# Interface mutations in an antibody Fv designed against a PqqD family protein

The target was a bacterial PqqD family protein.

Target sequence: MTPTLNHRPVRATTVTTSMVGEEAVLLQPDHGQIKVLNDVGARVWQLADGTRTVRSIVAEICLEYEVEQERAEADTLAFIADLEAKSLLMLEPSAHPGEAASGDP

Starting Fv: VH: QVQLVQSGAEVKKPGASVKVSCKASGYNVGSSHVNWVRQAPGQGLEWMGLIFSNFDVINYAQKLQGRVTMTTDTSTSTAYMELRSLRSDDTAVYYCAREIPRRPKAYWGQGTLVTVSS VL: DIQMTQSPSSLSASVGDRVTITCKASQNIDDYLGWYQQKPGKAPKRLIYSASKLLSGVPSRFSGSGSGTEFTLTISNLQPEDFATYYCQQAKNRPLTFGQGTKLEIK

Predicted structure:
Amino acid sequence: MTPTLNHRPVRATTVTTSMVGEEAVLLQPDHGQIKVLNDVGARVWQLADGTRTVRSIVAEICLEYEVEQERAEADTLAFIADLEAKSLLMLEPSAHPGEAASGDP
Amino acid sequence: QVQLVQSGAEVKKPGASVKVSCKASGYNVGSSHVNWVRQAPGQGLEWMGLIFSNFDVINYAQKLQGRVTMTTDTSTSTAYMELRSLRSDDTAVYYCAREIPRRPKAYWGQGTLVTVSS
Amino acid sequence: DIQMTQSPSSLSASVGDRVTITCKASQNIDDYLGWYQQKPGKAPKRLIYSASKLLSGVPSRFSGSGSGTEFTLTISNLQPEDFATYYCQQAKNRPLTFGQGTKLEIK
Repeated sequence: MTPTLNHRPVRATTVTTSMVGEEAVLLQPDHGQIKVLNDVGARVWQLADGTRTVRSIVAEICLEYEVEQERAEADTLAFIADLEAKSLLMLEPSAHPGEAASGDP
Repeated sequence: QVQLVQSGAEVKKPGASVKVSCKASGYNVGSSHVNWVRQAPGQGLEWMGLIFSNFDVINYAQKLQGRVTMTTDTSTSTAYMELRSLRSDDTAVYYCAREIPRRPKAYWGQGTLVTVSS
Repeated sequence: DIQMTQSPSSLSASVGDRVTITCKASQNIDDYLGWYQQKPGKAPKRLIYSASKLLSGVPSRFSGSGSGTEFTLTISNLQPEDFATYYCQQAKNRPLTFGQGTKLEIK
């Protein structure tokens, strides 16, 4: 599935997350997968709790890190697509598309 | 090189409004967030709110909700903070700041003294 | 709102001393903590981000530690220019909140 800025990513419940410093280590026991996320990726992962659109996640990343908006949008969408393809997270459509436009992260 | 330059000191009476400007150079004011922080004489720092206009993000401190408005003008690369219905306890130095929490980048304006007295 | 409590509120020390300032958050902020120095009549200057990482140009005698709810700023080999007020600030959740400040006076 191709993620959009209006999707709400949510972590799969089968993934165990451990933080090592600012990085995250994801373990999916059923697949034997280990994936290491850098500091920005780990933050995107933490924010992917089903309560935020991708747009809201991108806004937080740009606020917390020095990242140009268009690059942050592209990199976050590509990252979420990769995690979804590996079954580490799921994409839910926004039930309230205007919710992200209200400026509430 | 990033720089934030604020408007000059102001003296106001209770009930009036003040609008402090913060000119950003070295970047587009809308492409990053601007924090507003104030400090009453002899007191600590108080966060007032932030604006990140490219994302339409505006958050105000609860105690100021309804009295404060933060805006940007991208044509002049300037952020504004307007505080209405001024009281004597609004006497403070007002700072604009670009703070990147997860990176070694922090830029502060020089401060604007606003004195509210009858 | 996350409350940030600093201690001590003031502190006197001599040049060459090692001083420690603590900051407690009312809830977990991970390592979303900054330390600031402010001299009279000047804007605050950030010294430390992410609890322990120094900004460029900050002397290595400054160090930060902690995560979760308890954090420490340490200044080793105290210098005359270190006279200032120090603030912690959390950036985990809005509203961003500052500690009450610690005034460091040099004997």

All structures and effects on binding reported here came from computational prediction, and none was measured in a laboratory.

## Heavy-chain loops and charged contacts

The first mutant carried H:F55W (H: and L: mark the binder's heavy and light chains, each numbered sequentially; target residues have no prefix). In CDR-H2, H:F55 had rested against target residues V58, A59, C62 and Q69. The predicted consequence for complex formation was a loss, and the starting design was retained. Tryptophan kept these neighbours and also reached R55 and E73, but the hydrogen bond from H:N54 to Q69 disappeared, suggesting that the larger ring disturbed the loop's fit.

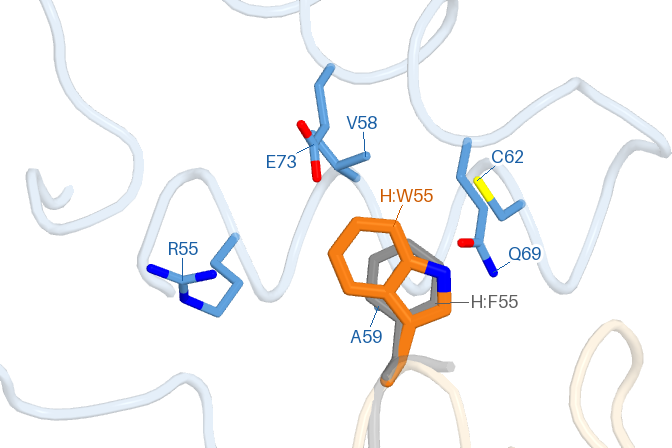
H:F55W is shown with the old side chain in gray, the new one in orange, and target residues R55, V58, A59, C62, Q69 and E73 in blue. These views use one predicted model apiece and draw its polar contacts as dashes; the text counts only contacts that most of the models share.

H:R102Y replaced a CDR-H3 arginine that formed a salt bridge with E22, lay against E64 and Y65, and shared a backbone hydrogen bond with E64. The mutation appeared to impair predicted binding severely. No reliable complex emerged, possibly because a neutral ring could not replace a long, positive side chain in these acidic surroundings.

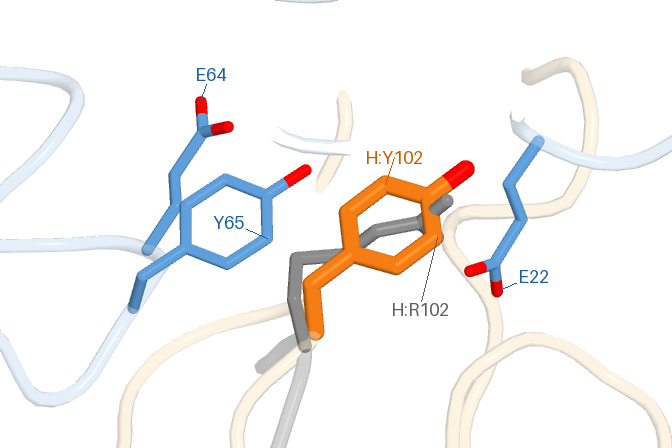
H:R102Y is overlaid on the earlier pose beside target residues E22, E64 and Y65.

H:F55A + L:R94Y changed both the ring lying against V58, A59, C62 and Q69 and the CDR-L3 arginine paired with E60. There was reason to expect much weaker binding. The mutant could not be placed with confidence. Loss of hydrophobic packing, of the salt bridge, or of both could have been responsible.

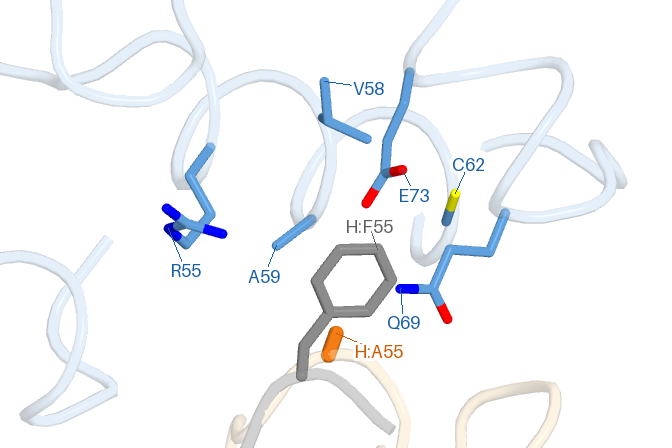
H:F55A is overlaid on the earlier pose near target residues V58, A59, C62 and Q69.

## Around target residues R43 and E60 to E64

H:P104D + L:Y32F altered a CDR-H3 proline without persistent target contacts and a CDR-L1 tyrosine that hydrogen-bonded to R43 and E64. Applied to the best design so far, the pair was predicted to favor binding and was carried forward. L:F32 packed against R43 and E64, while H:D104 made no lasting contact. Hydrogen bonds appeared from H:R102 to Y65 and from L:D30 to Q46, and that from H:N54 to Q69 was lost. The tyrosine hydroxyl seemed dispensable, although neither mutation could be credited alone.

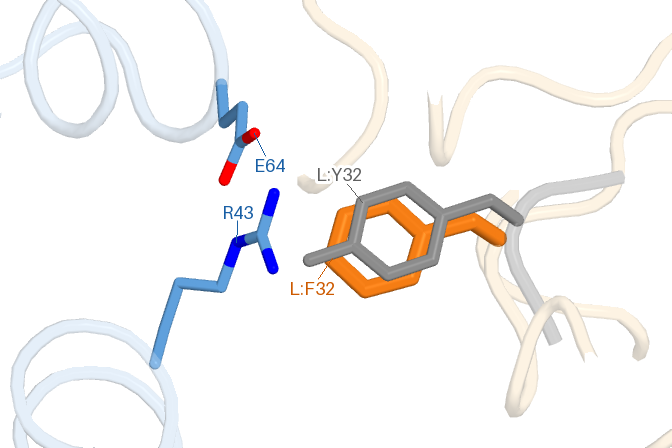
L:Y32F is shown with target residues R43 and E64.

L:L96Y replaced a CDR-L3 leucine that did not consistently reach the target. The computed result was a gain in complex formation, and the mutation was kept. Tyrosine met L63, probably because its longer side chain extended the hydrophobic surface around that residue.

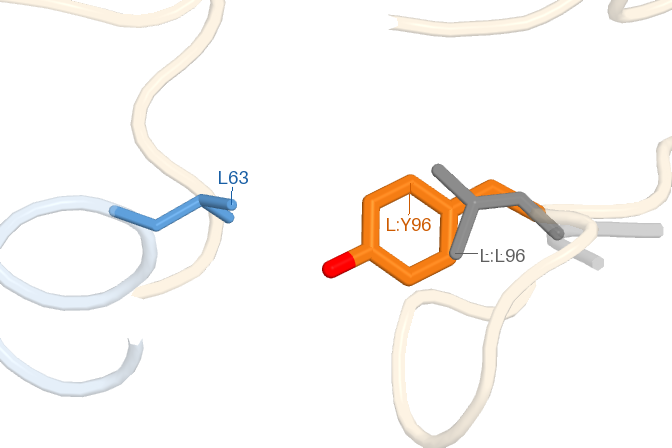
L:L96Y is shown beside target residue L63.

H:F52L removed a CDR-H2 ring that covered C62 and L63. In the prediction, it appeared to impair binding and was not adopted. Leucine retained only the contact with L63, so reduced coverage of the helix was a plausible cause in this background.

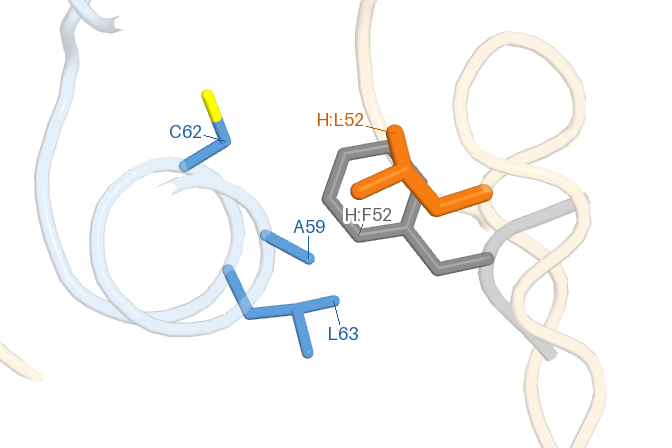
H:F52L is shown with target residues A59, C62 and L63.

L:R94H exchanged the arginine that formed the salt bridge with E60. Binding was expected to be much weaker. Histidine only grazed E60 and L63, and the bridge between H:R102 and E22 also vanished. Being shorter and mostly uncharged, histidine was probably a poor partner for the glutamate.

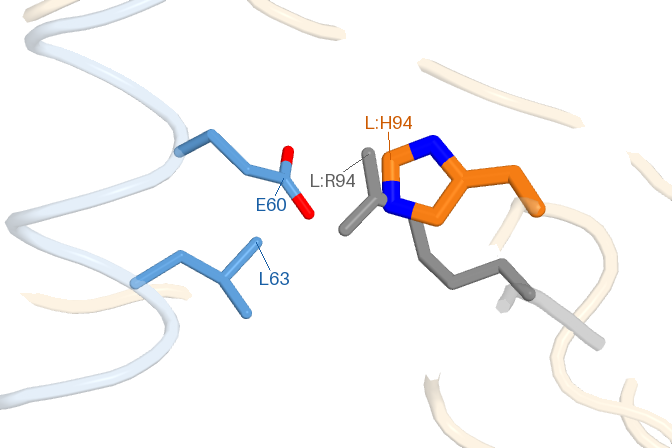
L:R94H is shown with target residues E60 and L63.

H:F52Y + H:V57I + L:Y96F changed the ring on C62 and L63, a CDR-H2 valine that brushed A59, and the tyrosine on L63. The combination was predicted to be roughly binding-neutral, leaving the best design so far unchanged. Each new residue kept its predecessor's contacts, while L:F32 gained packing against E64 and H:L50 lost its contact with L63. These conservative changes were either individually tolerated or offset one another.

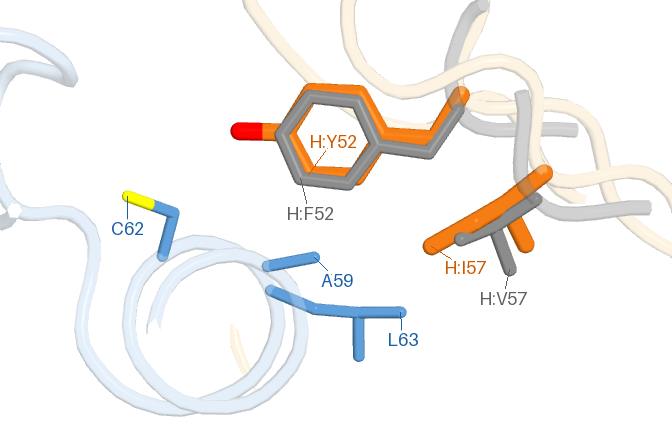
H:F52Y + H:V57I is shown with target residues A59, C62 and L63.

## CDR-H3 and neighbouring loops

H:N54Y + H:P101H replaced a CDR-H2 asparagine in marginal contact with Q69 and a CDR-H3 proline seated against L63 and E64. The predicted consequence was a large loss in complex formation. No dependable binding geometry was obtained, so contacts could not explain the result. Added bulk at either site, or loss of proline's backbone constraint, may have contributed.

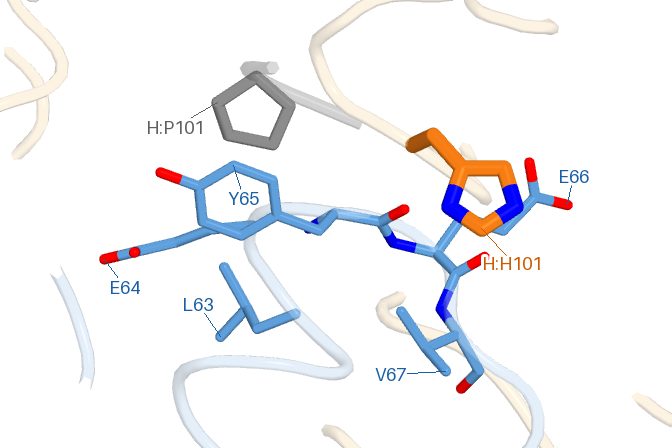
H:P101H is overlaid on the earlier pose beside target residues L63 to V67.

H:R98N + H:R103W + L:D30H altered the CDR-H3 arginines paired with E66 and D39, respectively, and a CDR-L1 aspartate at the edge of Q46. H:R103 had also lain against Y65. Together, the mutations appeared to impair modelled binding greatly, and the mutant's position on the target was uncertain. Removing positive partners for the target's carboxylates was a likely cause, though no mutation was isolated.

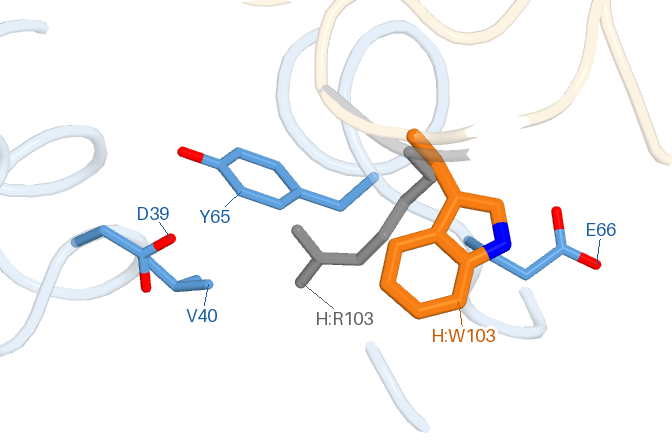
H:R103W is shown with target residues D39, V40, Y65 and E66.

H:H33L + H:R103M + L:K92Q changed a CDR-H1 histidine on L63, the arginine contacting D39 and Y65, and a CDR-L3 lysine close to the similarly charged R43. There was reason to expect far weaker binding. H:L33 still touched L63, L:Q92 hydrogen-bonded to R43, and H:M103 lay against Y65 and E66 without bridging to D39. The missing salt bridge may have outweighed the new contacts. That reading also fitted the preceding mutant, although both carried other changes.

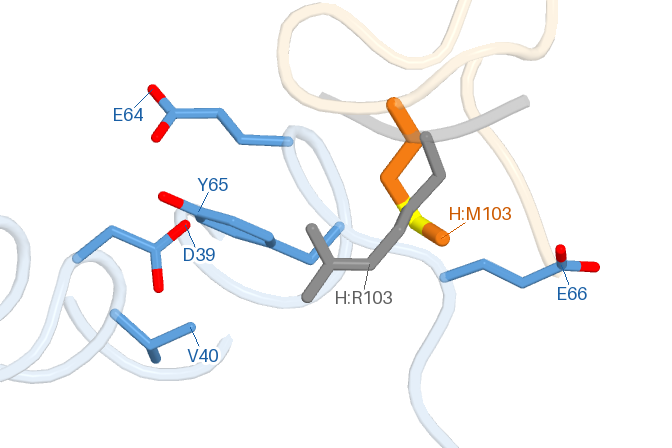
H:R103M is shown with target residues D39, V40, E64, Y65 and E66.

## The surface facing target residues L63 to E66

L:F32W enlarged the CDR-L1 ring, which in the best design so far rested on R43. Applied to that design, it was predicted to favor binding and was retained. Tryptophan contacted both R43 and E64, suggesting that the broader indole better spanned the aliphatic portions of these charged side chains.

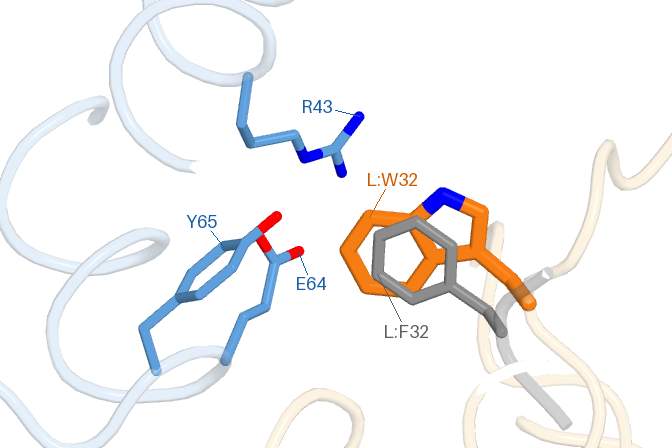
L:F32W is shown with target residues R43, E64 and Y65.

H:P101R replaced the proline next to L63 and E64. Its computed effect on complex formation was a loss. Arginine made only glancing contact with either residue despite the negative charge of E64. A compact, rigid residue seemed to suit this position better than an additional positive charge.

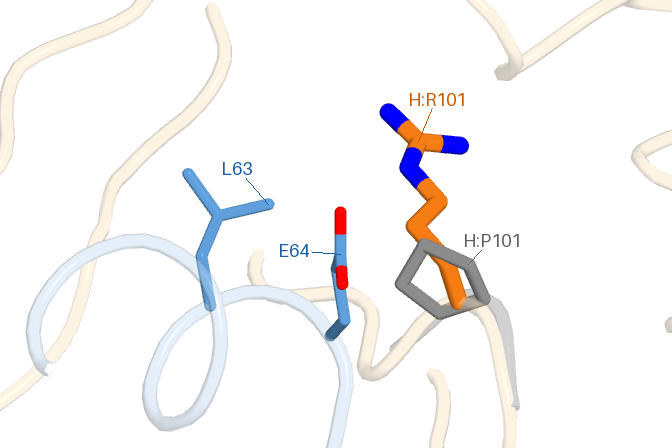
H:P101R is shown with target residues L63 and E64.

L:Y96W exchanged a tyrosine that by then only skimmed L63. It appeared to have essentially no effect on predicted binding, and tyrosine stayed. Tryptophan settled against L63 while H:P101 lost its contact with that residue, so one interaction may simply have replaced another.

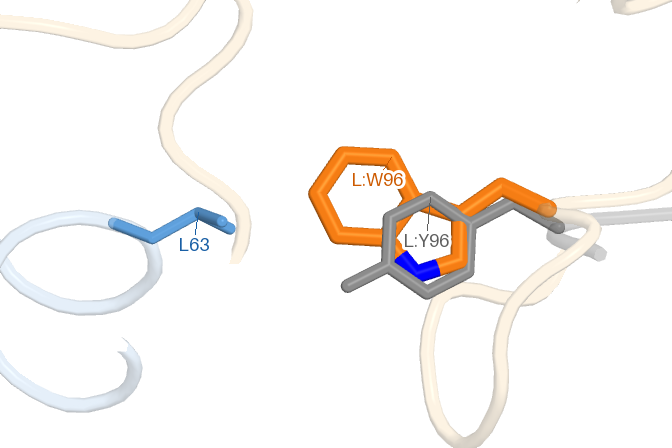
L:Y96W is shown beside target residue L63.

H:I100G removed a CDR-H3 side chain that lay across Y65 and E66. The mutation was expected to make binding weaker. Glycine scarcely reached L63 and E64. H:R103 gained hydrogen bonds to the backbone of C62, E64 and Y65 but lost its bridge to D39. The bridge from H:K105 to E66 and the packing of H:P101 on L63 also disappeared. Glycine probably allowed the loop to rearrange, and the new hydrogen bonds did not compensate.

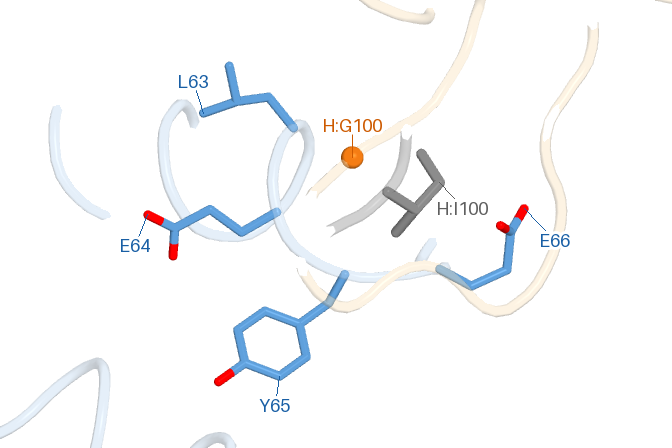
H:I100G is shown with target residues L63, E64, Y65 and E66.

H:F52L + H:I100F + L:D31T changed the ring on C62 and L63, the isoleucine on Y65 and E66, and a CDR-L1 aspartate near the likewise negative E22. Applied to the best design so far, the combination favored predicted binding and was adopted. H:L52 contacted A59 and L63, H:F100 spread across E64, Y65 and E66, and L:T31 lightly touched E22. Packing was gained between H:F55 and R55, H:R102 and E22, and H:R103 and E66. It was lost between H:P101 and L63 and between H:R102 and E64, along with the bridge from H:K105 to E66. Because H:F52L alone had been unfavorable in an earlier background, broader aromatic packing or relief of charge repulsion probably supplied the benefit, but their contributions were not separated.

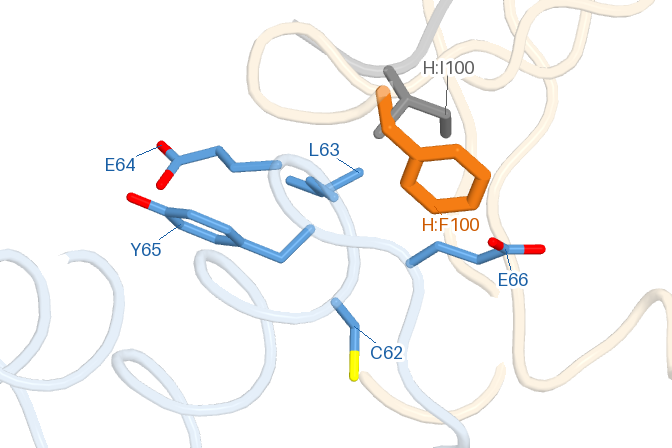
H:I100F is shown with target residues C62 to E66.

## The interface as a whole

The best design overall differed from the start by H:F52L + H:I100F + H:P104D + L:D31T + L:Y32W + L:L96Y. It was predicted to bind far better than the starting Fv, and its interface was modelled with confidence.

Final Fv: VH: QVQLVQSGAEVKKPGASVKVSCKASGYNVGSSHVNWVRQAPGQGLEWMGLILSNFDVINYAQKLQGRVTMTTDTSTSTAYMELRSLRSDDTAVYYCAREFPRRDKAYWGQGTLVTVSS VL: DIQMTQSPSSLSASVGDRVTITCKASQNIDTWLGWYQQKPGKAPKRLIYSASKLLSGVPSRFSGSGSGTEFTLTISNLQPEDFATYYCQQAKNRPYTFGQGTKLEIK

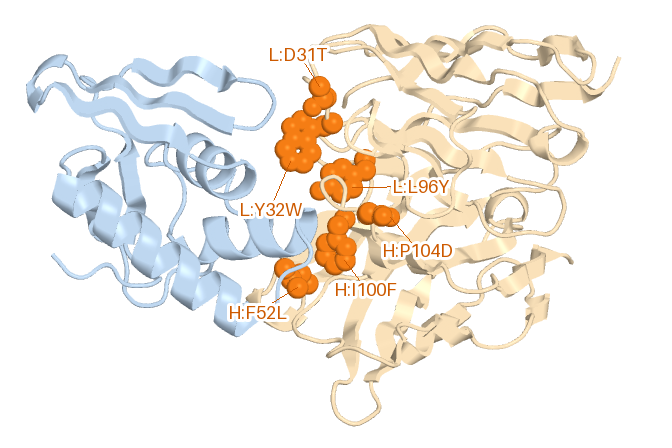
The final complex is shown with the target in pale blue, the binder in pale orange, and side chains that differ from the start as orange spheres.

The predictions favored long, positive side chains opposite the target's acidic residues: H:R102 and L:K53 at E22, H:R103 at D39, H:R98 at E66, and L:R94 at E60. Single mutations supported this most directly for H:R102 and L:R94. Evidence for H:R98 and H:R103 came from combined mutants, and L:K53 was never varied.

Alongside these charges, the predictions favored hydrophobic coverage from V58 to E66. This meant phenylalanine at H:55, proline at H:101, a large hydrophobic residue at H:100, and tryptophan at L:32 across R43 and E64, with H:H33, H:L50 and H:L52 surrounding L63. An aromatic residue was preferred to leucine at L:96, although its direct contact did not persist in the final complex. A neutral residue at L:31 may also have helped near E22.

The changes to avoid, according to the predictions, were replacing the bridging arginines, enlarging H:F55 to tryptophan, introducing glycine at H:100, and exchanging H:P101 for a bulkier residue. Additional contacts alone did not ensure better predicted binding, particularly when they displaced existing ones.